# Reading mutations at a nanobody interface with RuvC

The target is the crossover junction endodeoxyribonuclease RuvC from Prevotella: MKVLGIDPGKGGGLAVIDSESHEVIDVTAMPETLADISDFVERHKDAQCAYIEIVHSMPKQGVSSTFTFGQFYGYVQMAVACHKIRCIDVLPSKWQTALSVKSKKDESYTQHKTRLKGKAQQLFPKTKVTLKNADALLIAEYGRMKENGSL

The starting binder is a nanobody: QVQLVESGGGLVQAGDSLRLSCAASGRTSGIVVSAWFRQAPGKEREFVAAILRPGGGTYYADSVRGRFTISKDNAKNTVNLRMNSLKSEDTAIYYCAALVVEVDSDGGFYHFKWYWGQGTQVTVSS

Folding the sequences together gives this model.
Amino acid sequence: MKVLGIDPGKGGGLAVIDSESHEVIDVTAMPETLADISDFVERHKDAQCAYIEIVHSMPKQGVSSTFTFGQFYGYVQMAVACHKIRCIDVLPSKWQTALSVKSKKDESYTQHKTRLKGKAQQLFPKTKVTLKNADALLIAEYGRMKENGSL
Amino acid sequence: QVQLVESGGGLVQAGDSLRLSCAASGRTSGIVVSAWFRQAPGKEREFVAAILRPGGGTYYADSVRGRFTISKDNAKNTVNLRMNSLKSEDTAIYYCAALVVEVDSDGGFYHFKWYWGQGTQVTVSS
């Protein structure tokens, strides 16, 4: 069973894992173009499910860049939906709690991101984990655990 | 902050065409995606078609590509779905949906929220 993990936030990524073998089938930093995102999802349209991190809000920025991100975020959701892949929205706090990687008191943003990368590298030792693709891998791992009953 | 109202549903024969409309009101300037979804009895709601703001394009579920056309009339704040070559499998309640960018009242954050219409029934008899 293939599980797709999606981190749609700035500097996010896309990941696909096999829930039976626990291997990474594919992973990338979030592509810059909508066409490349669509191509990635289409290559994995046989995925059983997709776990997409909810972006409810983001820090205030320029109006134009916010609308550009909103279109991008909506497109990612639609790219999955086009292929009847079952989509599950997941809060950052929920997958971070399940994997015991919530931020700690006095932990900086950078320290937390590094710890997330470390966790993803521990879970997927054969994959080159980066700061950009780590969260997508962890979201996919959360999805694997949900789908196999471990949660 | 956004209200969506569908119209144009009804009973038709297989092979017929039908046009759905969705009127948007309220703070519609924040809409970044306009979409149609559908839900057949006993099934999960599924994506049908979407149109983004200019430059973002149109997108279709595999099951409707080539048969359905989504379009938007920005002057009237309406989104239309022209459905050709209808099949019994297209029988469902059709929902208009919009992804909206909203500014938090405290000014610290933008929010992304989906708004939904009440739905319009499309029934395709064989």
């Amino acid at each position: 069973m293939k599980v797709l993990g999606i981190d749609p936030g700035k500097g996010g990524g896309l990941a696909v894992i096999d829930s039976e073998s626990h291997e990474v089938i594919d992973v990338t930093a979030m592509p810059e173009t909508l066409a490349d995102i669509s191509d990635f999802v289409e290559r994995h349209k046989d995925a059983q499910c997709a776990y997409i991190e909810i972006v409810h809000s983001m820090p205030k920025q320029g109006v134009s860049s916010t609308f550009t991100f909103g279109q991008f975020y909506g497109y990612v959701q639609m790219a999955v939906a086009c292929h009847k892949i079952r989509c599950i929205d997941v809060l950052p706090s929920k997958w971070q709690t399940a994997l015991s990687v919530k931020s700690k008191k006095d932990e900086s943003y950078t320290q937390h991101k590094t710890r997330l990368k470390g966790k993803a590298q521990q879970l997927f030792p054969k994959t080159k984990v980066t700061l950009k693709n780590a969260d997508a891998l962890l979201i996919a791992e959360y999805g694997r655990m949900k789908e196999n009953g471990s949660l | 902050q956004v209200q969506l109202v569908e119209s144009g549903g009804g009973l038709v024969q297989a092979g017929d065409s039908l046009r759905l409309s969705c009127a948007a009101s309220g703070r519609t300037s924040g809409i970044v995606v306009s979409a149609w979804f559908r839900q057949a009895p006993g099934k999960e709601r599924e994506f049908v078609a979407a149109i983004l703001r200019p430059g973002g394009g149109t997108y279709y579920a595999d099951s409707v590509r080539g048969r359905f056309t989504i379009s938007k009339d920005n002057a009237k704040n309406t989104v239309n779905l022209r459905m050709n070559s209808l099949k019994s499998e297209d029988t469902a309640i059709y929902y208009c949906a919009a992804l909206v960018v909203e500014v938090d009242s405290d000014g610290g954050f933008y929010h992304f929220k989906w708004y939904w219409g009440q739905g319009t029934q499309v029934t395709v008899s064989s």

Numbering runs sequentially along each chain, not by an antibody scheme. All structures and binding effects here are predicted by computation, and none is measured in a laboratory.

The site is a largely helical face of the target, running from T66 to K84, together with the loop around S57 and M58. The nanobody's CDR1 and CDR2 meet target F67, Q71, Y75 and M78, while CDR3 reaches the loop, Y73 and Q77. In the framework, F47 touches target M78, A81 and C82, and E46 forms a salt bridge with target K84.

Each mutant is compared with the reference, the best design so far, beginning with the starting nanobody.

## 1. L99Q/F109P

L99Q/F109P greatly reduces predicted binding and is discarded. In the reference, L99 only grazes the target helix near Y73, while F109 lies against target S57 and M58. Proline removes an aromatic ring and constrains CDR3, and glutamine adds polarity. Either could be costly, but the mutant has no reliable model to inspect.

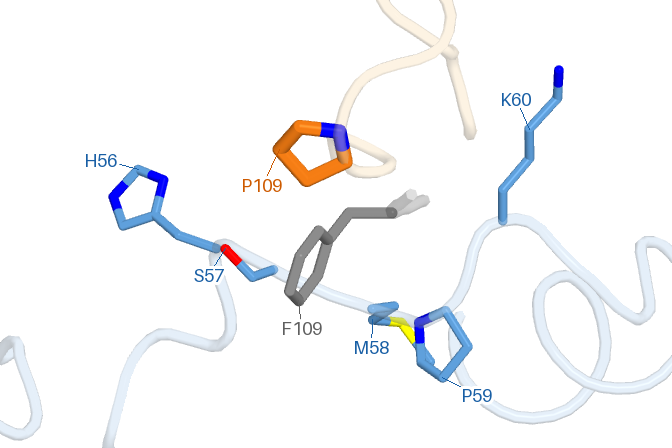
F109P beside target residues H56 to K60, with the old side chain in gray, the new one in orange and the target's residues in blue. The close-ups each come from a single predicted structure, whose polar contacts are dashed; only those that persist from model to model count as bonds in the text.

## 2. V32L/F112Y

This pair is predicted to destabilize the complex, so the reference stands. In CDR1, L32 keeps valine's contacts with target F67 and G70 but loses Q71. In CDR3, Y112 trades target F69 for V55 and hydrogen-bonds to the backbone of target T66. The new bond may not repay the lost packing, which includes binder V33's contact with target G74.

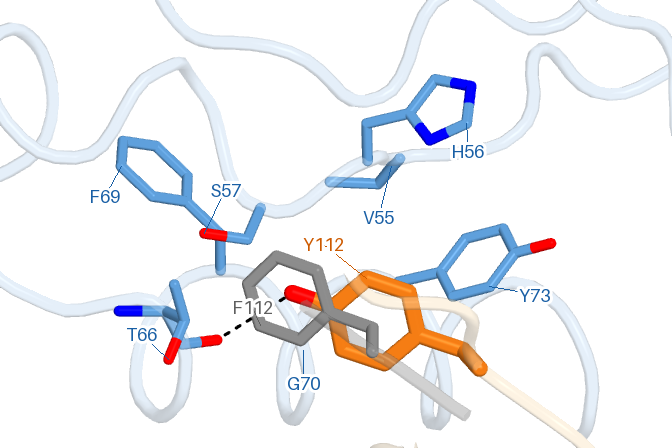
F112Y with target V55, T66, F69, G70 and Y73.

## 3. L52T/F112Q

Predicted binding is sharply reduced by L52T/F112Q, which is dropped. In the reference, L52 in CDR2 touches target Q71, and F112 covers target F69, G70 and Y73. No dependable pose emerges, but making both side chains more polar plausibly weakens hydrophobic packing.

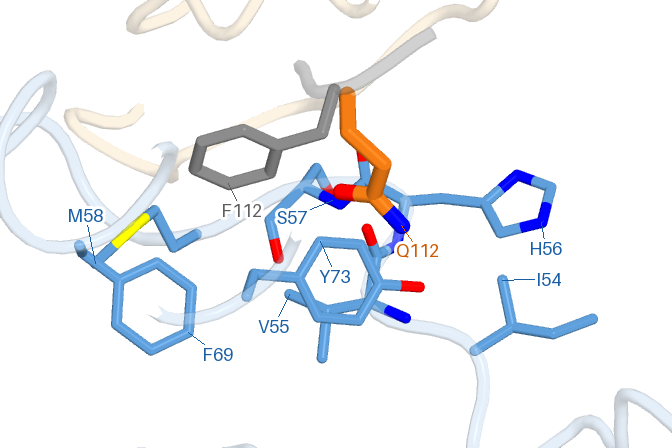
F112Q, laid onto the reference pose, with target M58, F69 and Y73.

## 4. V32Y/V101I

V32Y/V101I reduces predicted binding and is not kept. Both valines, in CDR1 and CDR3, originally touch target F67. Enlarging them together may crowd that ring, although the mutant's placement is too uncertain to confirm this.

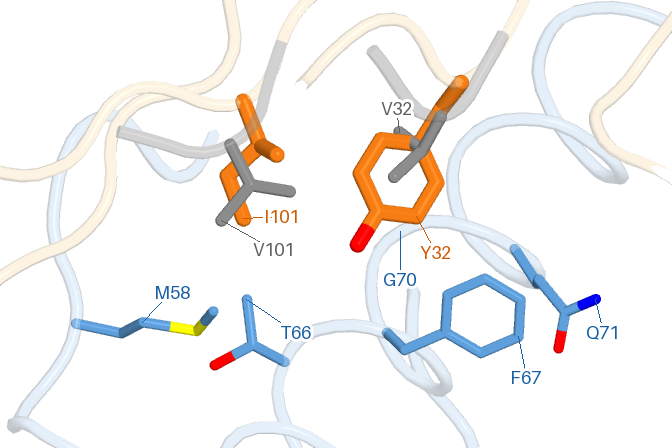
V32Y/V101I near target F67, G70 and Q71.

## 5. F109Y/F112L

With F109Y/F112L, predicted binding is about unchanged, and the reference stays. Y109 touches target H56 and S57 instead of S57 and M58, and L112 keeps only target Y73. The pose shifts, bringing binder V33, L99 and V101 against target Y75, G74 and G70, respectively, while other contacts lapse. This repacking may offset the missing ring at 112.

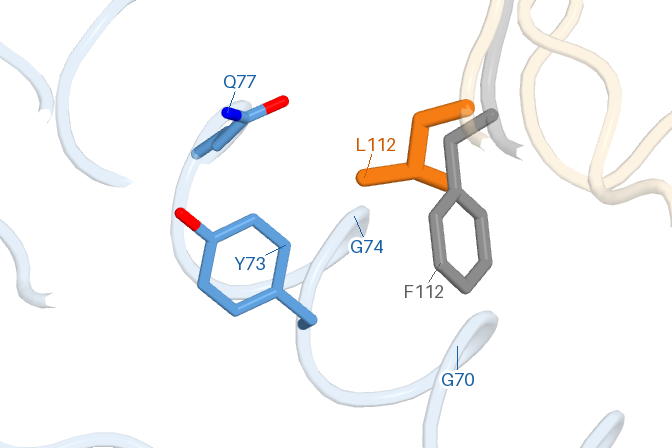
F112L with target G70, Y73, G74 and Q77, the old binder laid onto the new pose.

## 6. R53K/Y59R

These CDR2 mutations leave predicted binding essentially unchanged and are not adopted. K53 still touches target Q71 but loses arginine's contact with F67 and the backbone hydrogen bond to Q71. R59 keeps tyrosine's contact with target Y75 and adds hydrogen bonds to Y75 and S38. Gains and losses may cancel.

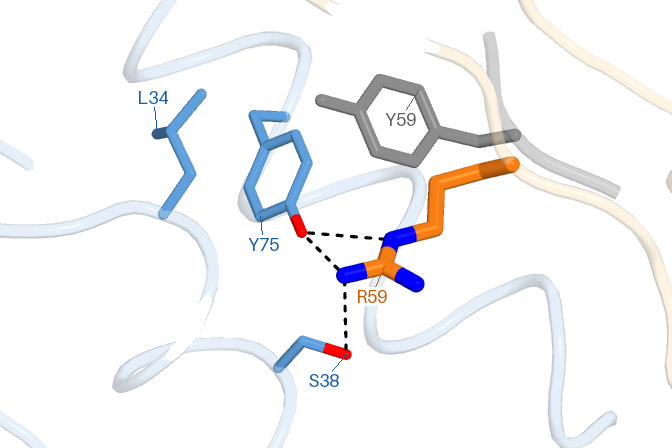
Y59R with target L34, S38 and Y75.

## 7. V32I/L52F

V32I/L52F improves predicted binding and becomes the reference. I32 stays against target F67 and G70. Where L52 reached only target Q71, F52 lies against L34, G74, Y75 and M78, and binder Y59 also gains target L34. Binder R53 loses its hold on target Q71.

A broad ring suits this hydrophobic patch, and target G74 has no side chain to obstruct it. That is a likely source of the gain, though neither mutation is tested alone.

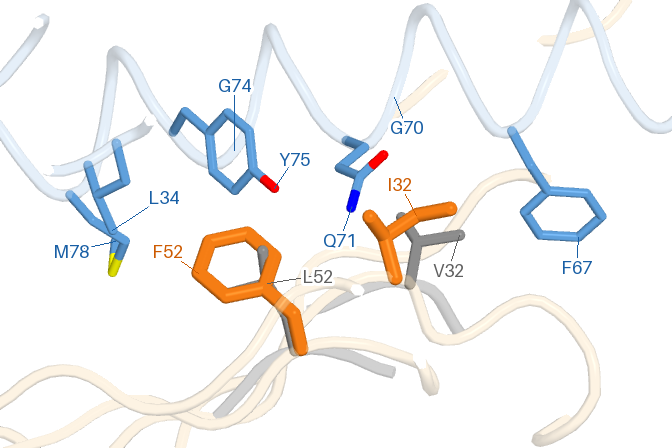
V32I/L52F with target L34, F67, G70, G74, Y75 and M78.

## 8. G108E/F112P

This CDR3 pair is predicted to destabilize the complex severely and is set aside. E108 touches target S57 but loses glycine's backbone hydrogen bond with K60. P112 retains target F69 and Y73 while giving up M58, T66 and G70. Binder Y110 also loses its backbone bond with target M58, suggesting that CDR3 no longer pairs well with the target loop.

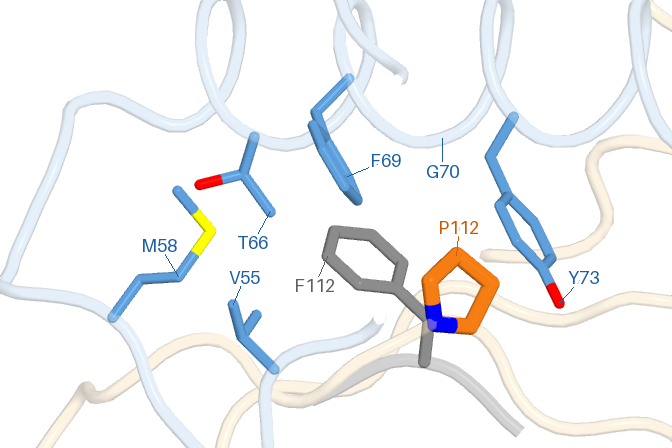
F112P with target M58, T66, F69, G70 and Y73.

## 9. R53S/F109Y

Predicted binding is roughly unchanged by R53S/F109Y, so the reference holds. S53 gives up arginine's contact with target F67, which binder P54 picks up, and makes a backbone hydrogen bond to target Q71. Y109 touches target S57, M58 and P59 just as phenylalanine does. Neither the arginine's charge nor the added hydroxyl at 109 seems decisive.

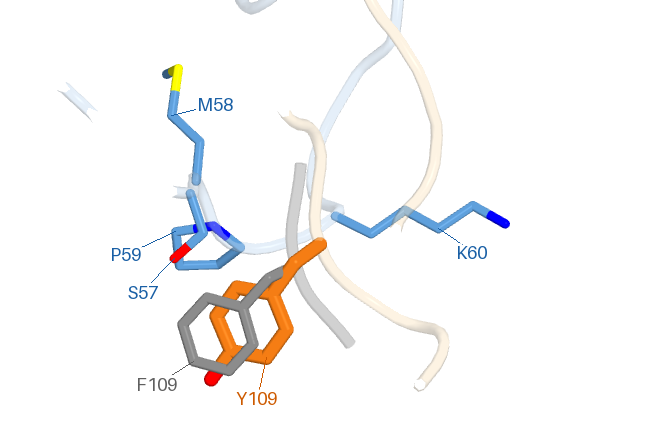
F109Y with target S57, M58, P59 and K60.

## 10. A50M/Y110H

A50M/Y110H strongly reduces predicted binding and is not retained. A50 in CDR2 sits against target M78, where methionine may not fit. Y110 touches target K60 and T66, which a smaller, more polar histidine may cover less well. Without a trustworthy pose, both explanations remain guesses.

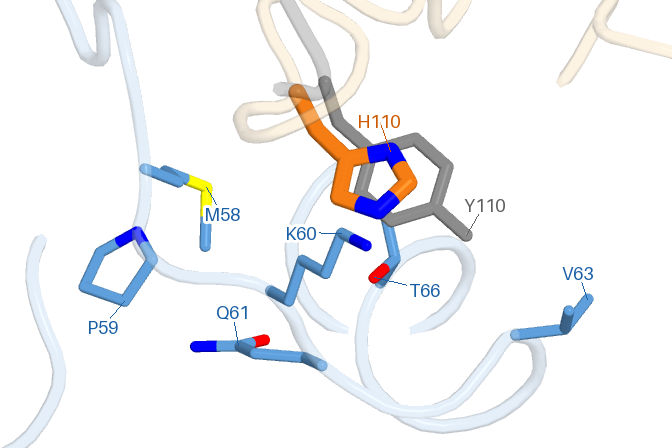
Y110H with target M58, K60 and T66.

## 11. F109L/F112N

Here predicted binding is greatly reduced, and the reference remains. Both CDR3 rings are removed: F109 from target S57, M58 and P59, and F112 from the patch around target F69 and Y73. The mutant cannot be placed with confidence, but a short, polar asparagine looks ill suited to that aromatic patch.

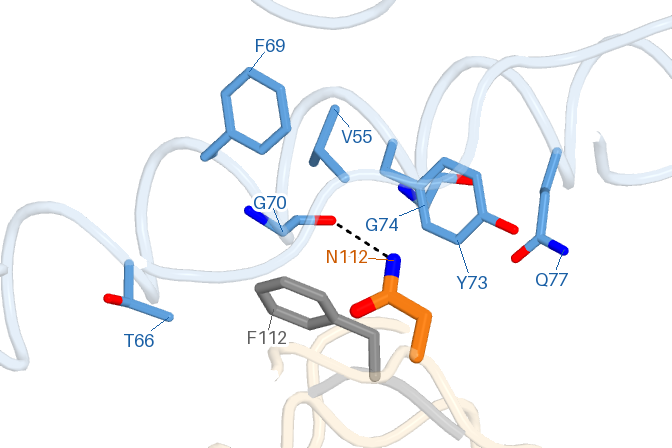
F112N with target T66, F69, G70 and Y73.

## 12. I32N/G108A

I32N/G108A is predicted to destabilize the complex and goes no further. N32 keeps target F67 and G70 and adds a hydrogen bond to the Q71 backbone, but binder V101 loses target F67. A108 only skims target M58 and P59, and glycine's backbone bond with K60 is gone. The added polar bond apparently cannot offset these losses.

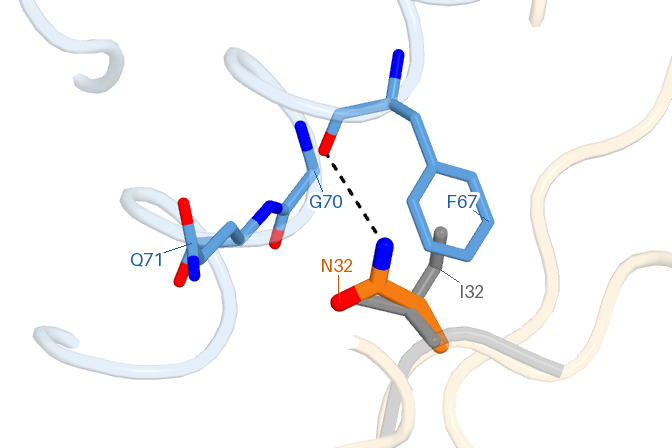
I32N with target F67, G70 and Q71.

## 13. I32F/Y110V

A large reduction in predicted binding follows I32F/Y110V, leaving the reference in place. No reliable complex is modelled. Phenylalanine may be too bulky where I32 meets target F67 and G70, while valine may be too short to replace Y110 against target K60 and T66.

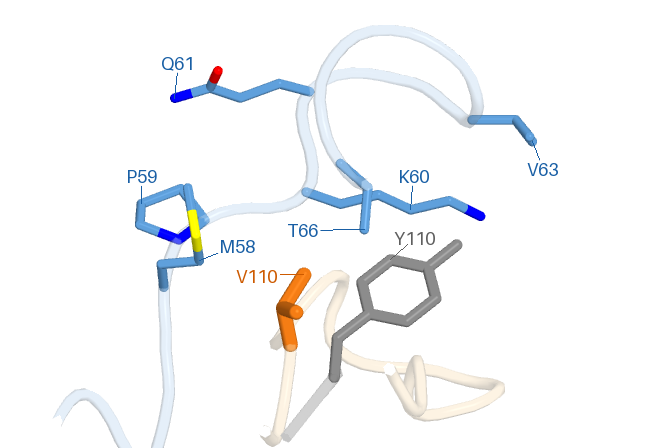
Y110V with target M58, K60 and T66.

## 14. G57L/Y110F

G57L/Y110F is predicted to stabilize the complex and becomes the reference, carrying I32 and F52 forward. G57 in CDR2 has no lasting target contact, whereas L57 reaches target L34 and Y75, extending the hydrophobic cluster around binder F52.

F110 keeps target T66, trades K60 for S57, and moves its backbone hydrogen bond from target M58 to S57. Binder R53 regains its backbone bond to target Q71. Either mutation, or both, could account for the gain.

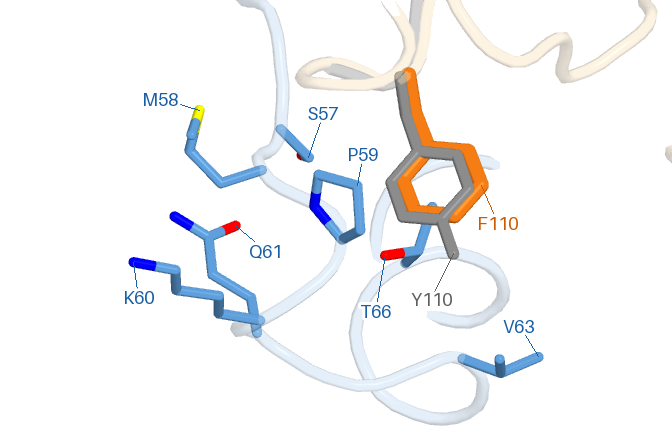
Y110F with target S57, M58, K60 and T66.

## 15. Y59G/L99M

Predicted binding is heavily reduced by Y59G/L99M, which is discarded. In the reference, Y59 spans target L34, S38, M78, A79 and C82 and hydrogen-bonds to S38, while L99 touches target Y73. The mutant's pose is uncertain, but removing the whole side chain at 59 seems the likelier cause.

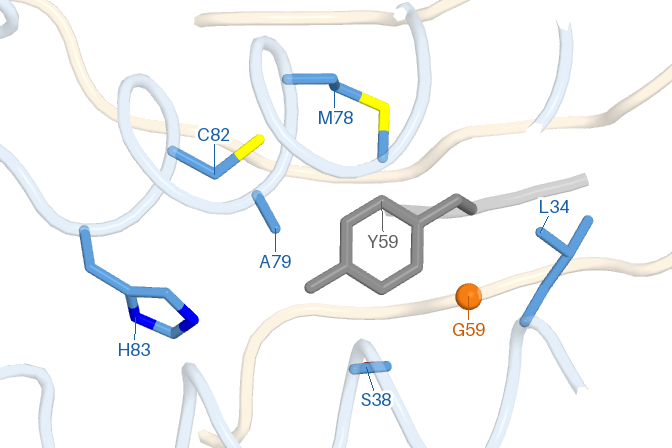
Y59G with target L34, S38, M78, A79 and C82.

## 16. F109Y/F112P

F109Y/F112P reduces predicted binding and is not carried forward. Y109 exchanges target H56 and M58 for T66 and a backbone bond with S57. P112 loses target G70, and binder W114 loses its hydrogen bond to target Q77. Since F109Y appears in mutants 5 and 9 without a net cost, proline is the stronger suspect.

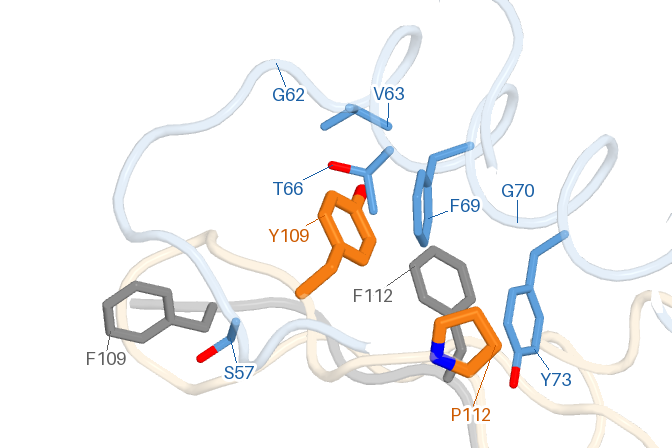
F109Y/F112P with target S57, T66, F69, G70 and Y73, the old binder laid onto the new pose.

## The resulting design

The best design is mutant 14, which carries V32I/L52F/G57L/Y110F. Its predicted binding is greatly improved over the start, and its interface is modelled with confidence.

Its sequence is: QVQLVESGGGLVQAGDSLRLSCAASGRTSGIIVSAWFRQAPGKEREFVAAIFRPGGLTYYADSVRGRFTISKDNAKNTVNLRMNSLKSEDTAIYYCAALVVEVDSDGGFFHFKWYWGQGTQVTVSS

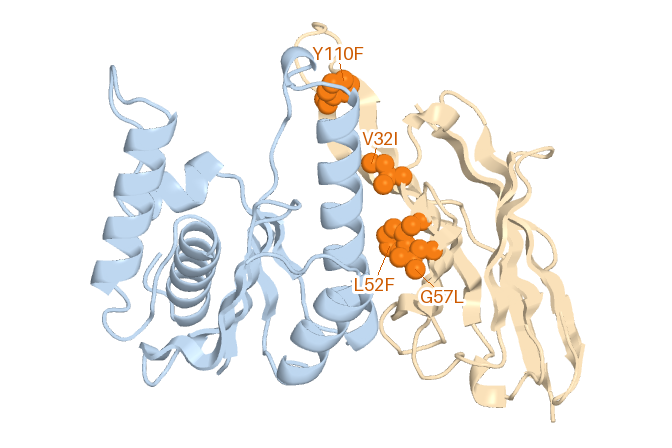
The whole final complex, with the target in pale blue, the binder in pale orange and side chains that differ from the start as orange spheres.

## What this target wants

The predictions favor hydrophobic coverage of target L34, Y75 and M78, supplied by an aromatic ring at binder position 52, leucine at 57 and a small residue at 50. Position 59 appears to need a large side chain able to hydrogen-bond to target S38. Beside target F67 and G70, isoleucine or valine suits position 32.

In CDR3, they favor phenylalanine at 112 against target F69, G70 and Y73, although leucine is tolerated in one shifted pose. Phenylalanine or tyrosine suits 109 and 110 along the target loop, with glycine retained at 108. Binder F47 and W114 also contact target M78, and binder E46 pairs with target K84, but these residues are untested.

Because mutations come in pairs, single-residue lessons remain inferences. With that caution, the predictions argue against aromatic bulk at 32, removing the side chain at 59, losing the rings at 109 or 110, and proline or polar amides at 112. They also disfavor giving up close packing for an extra hydrogen bond.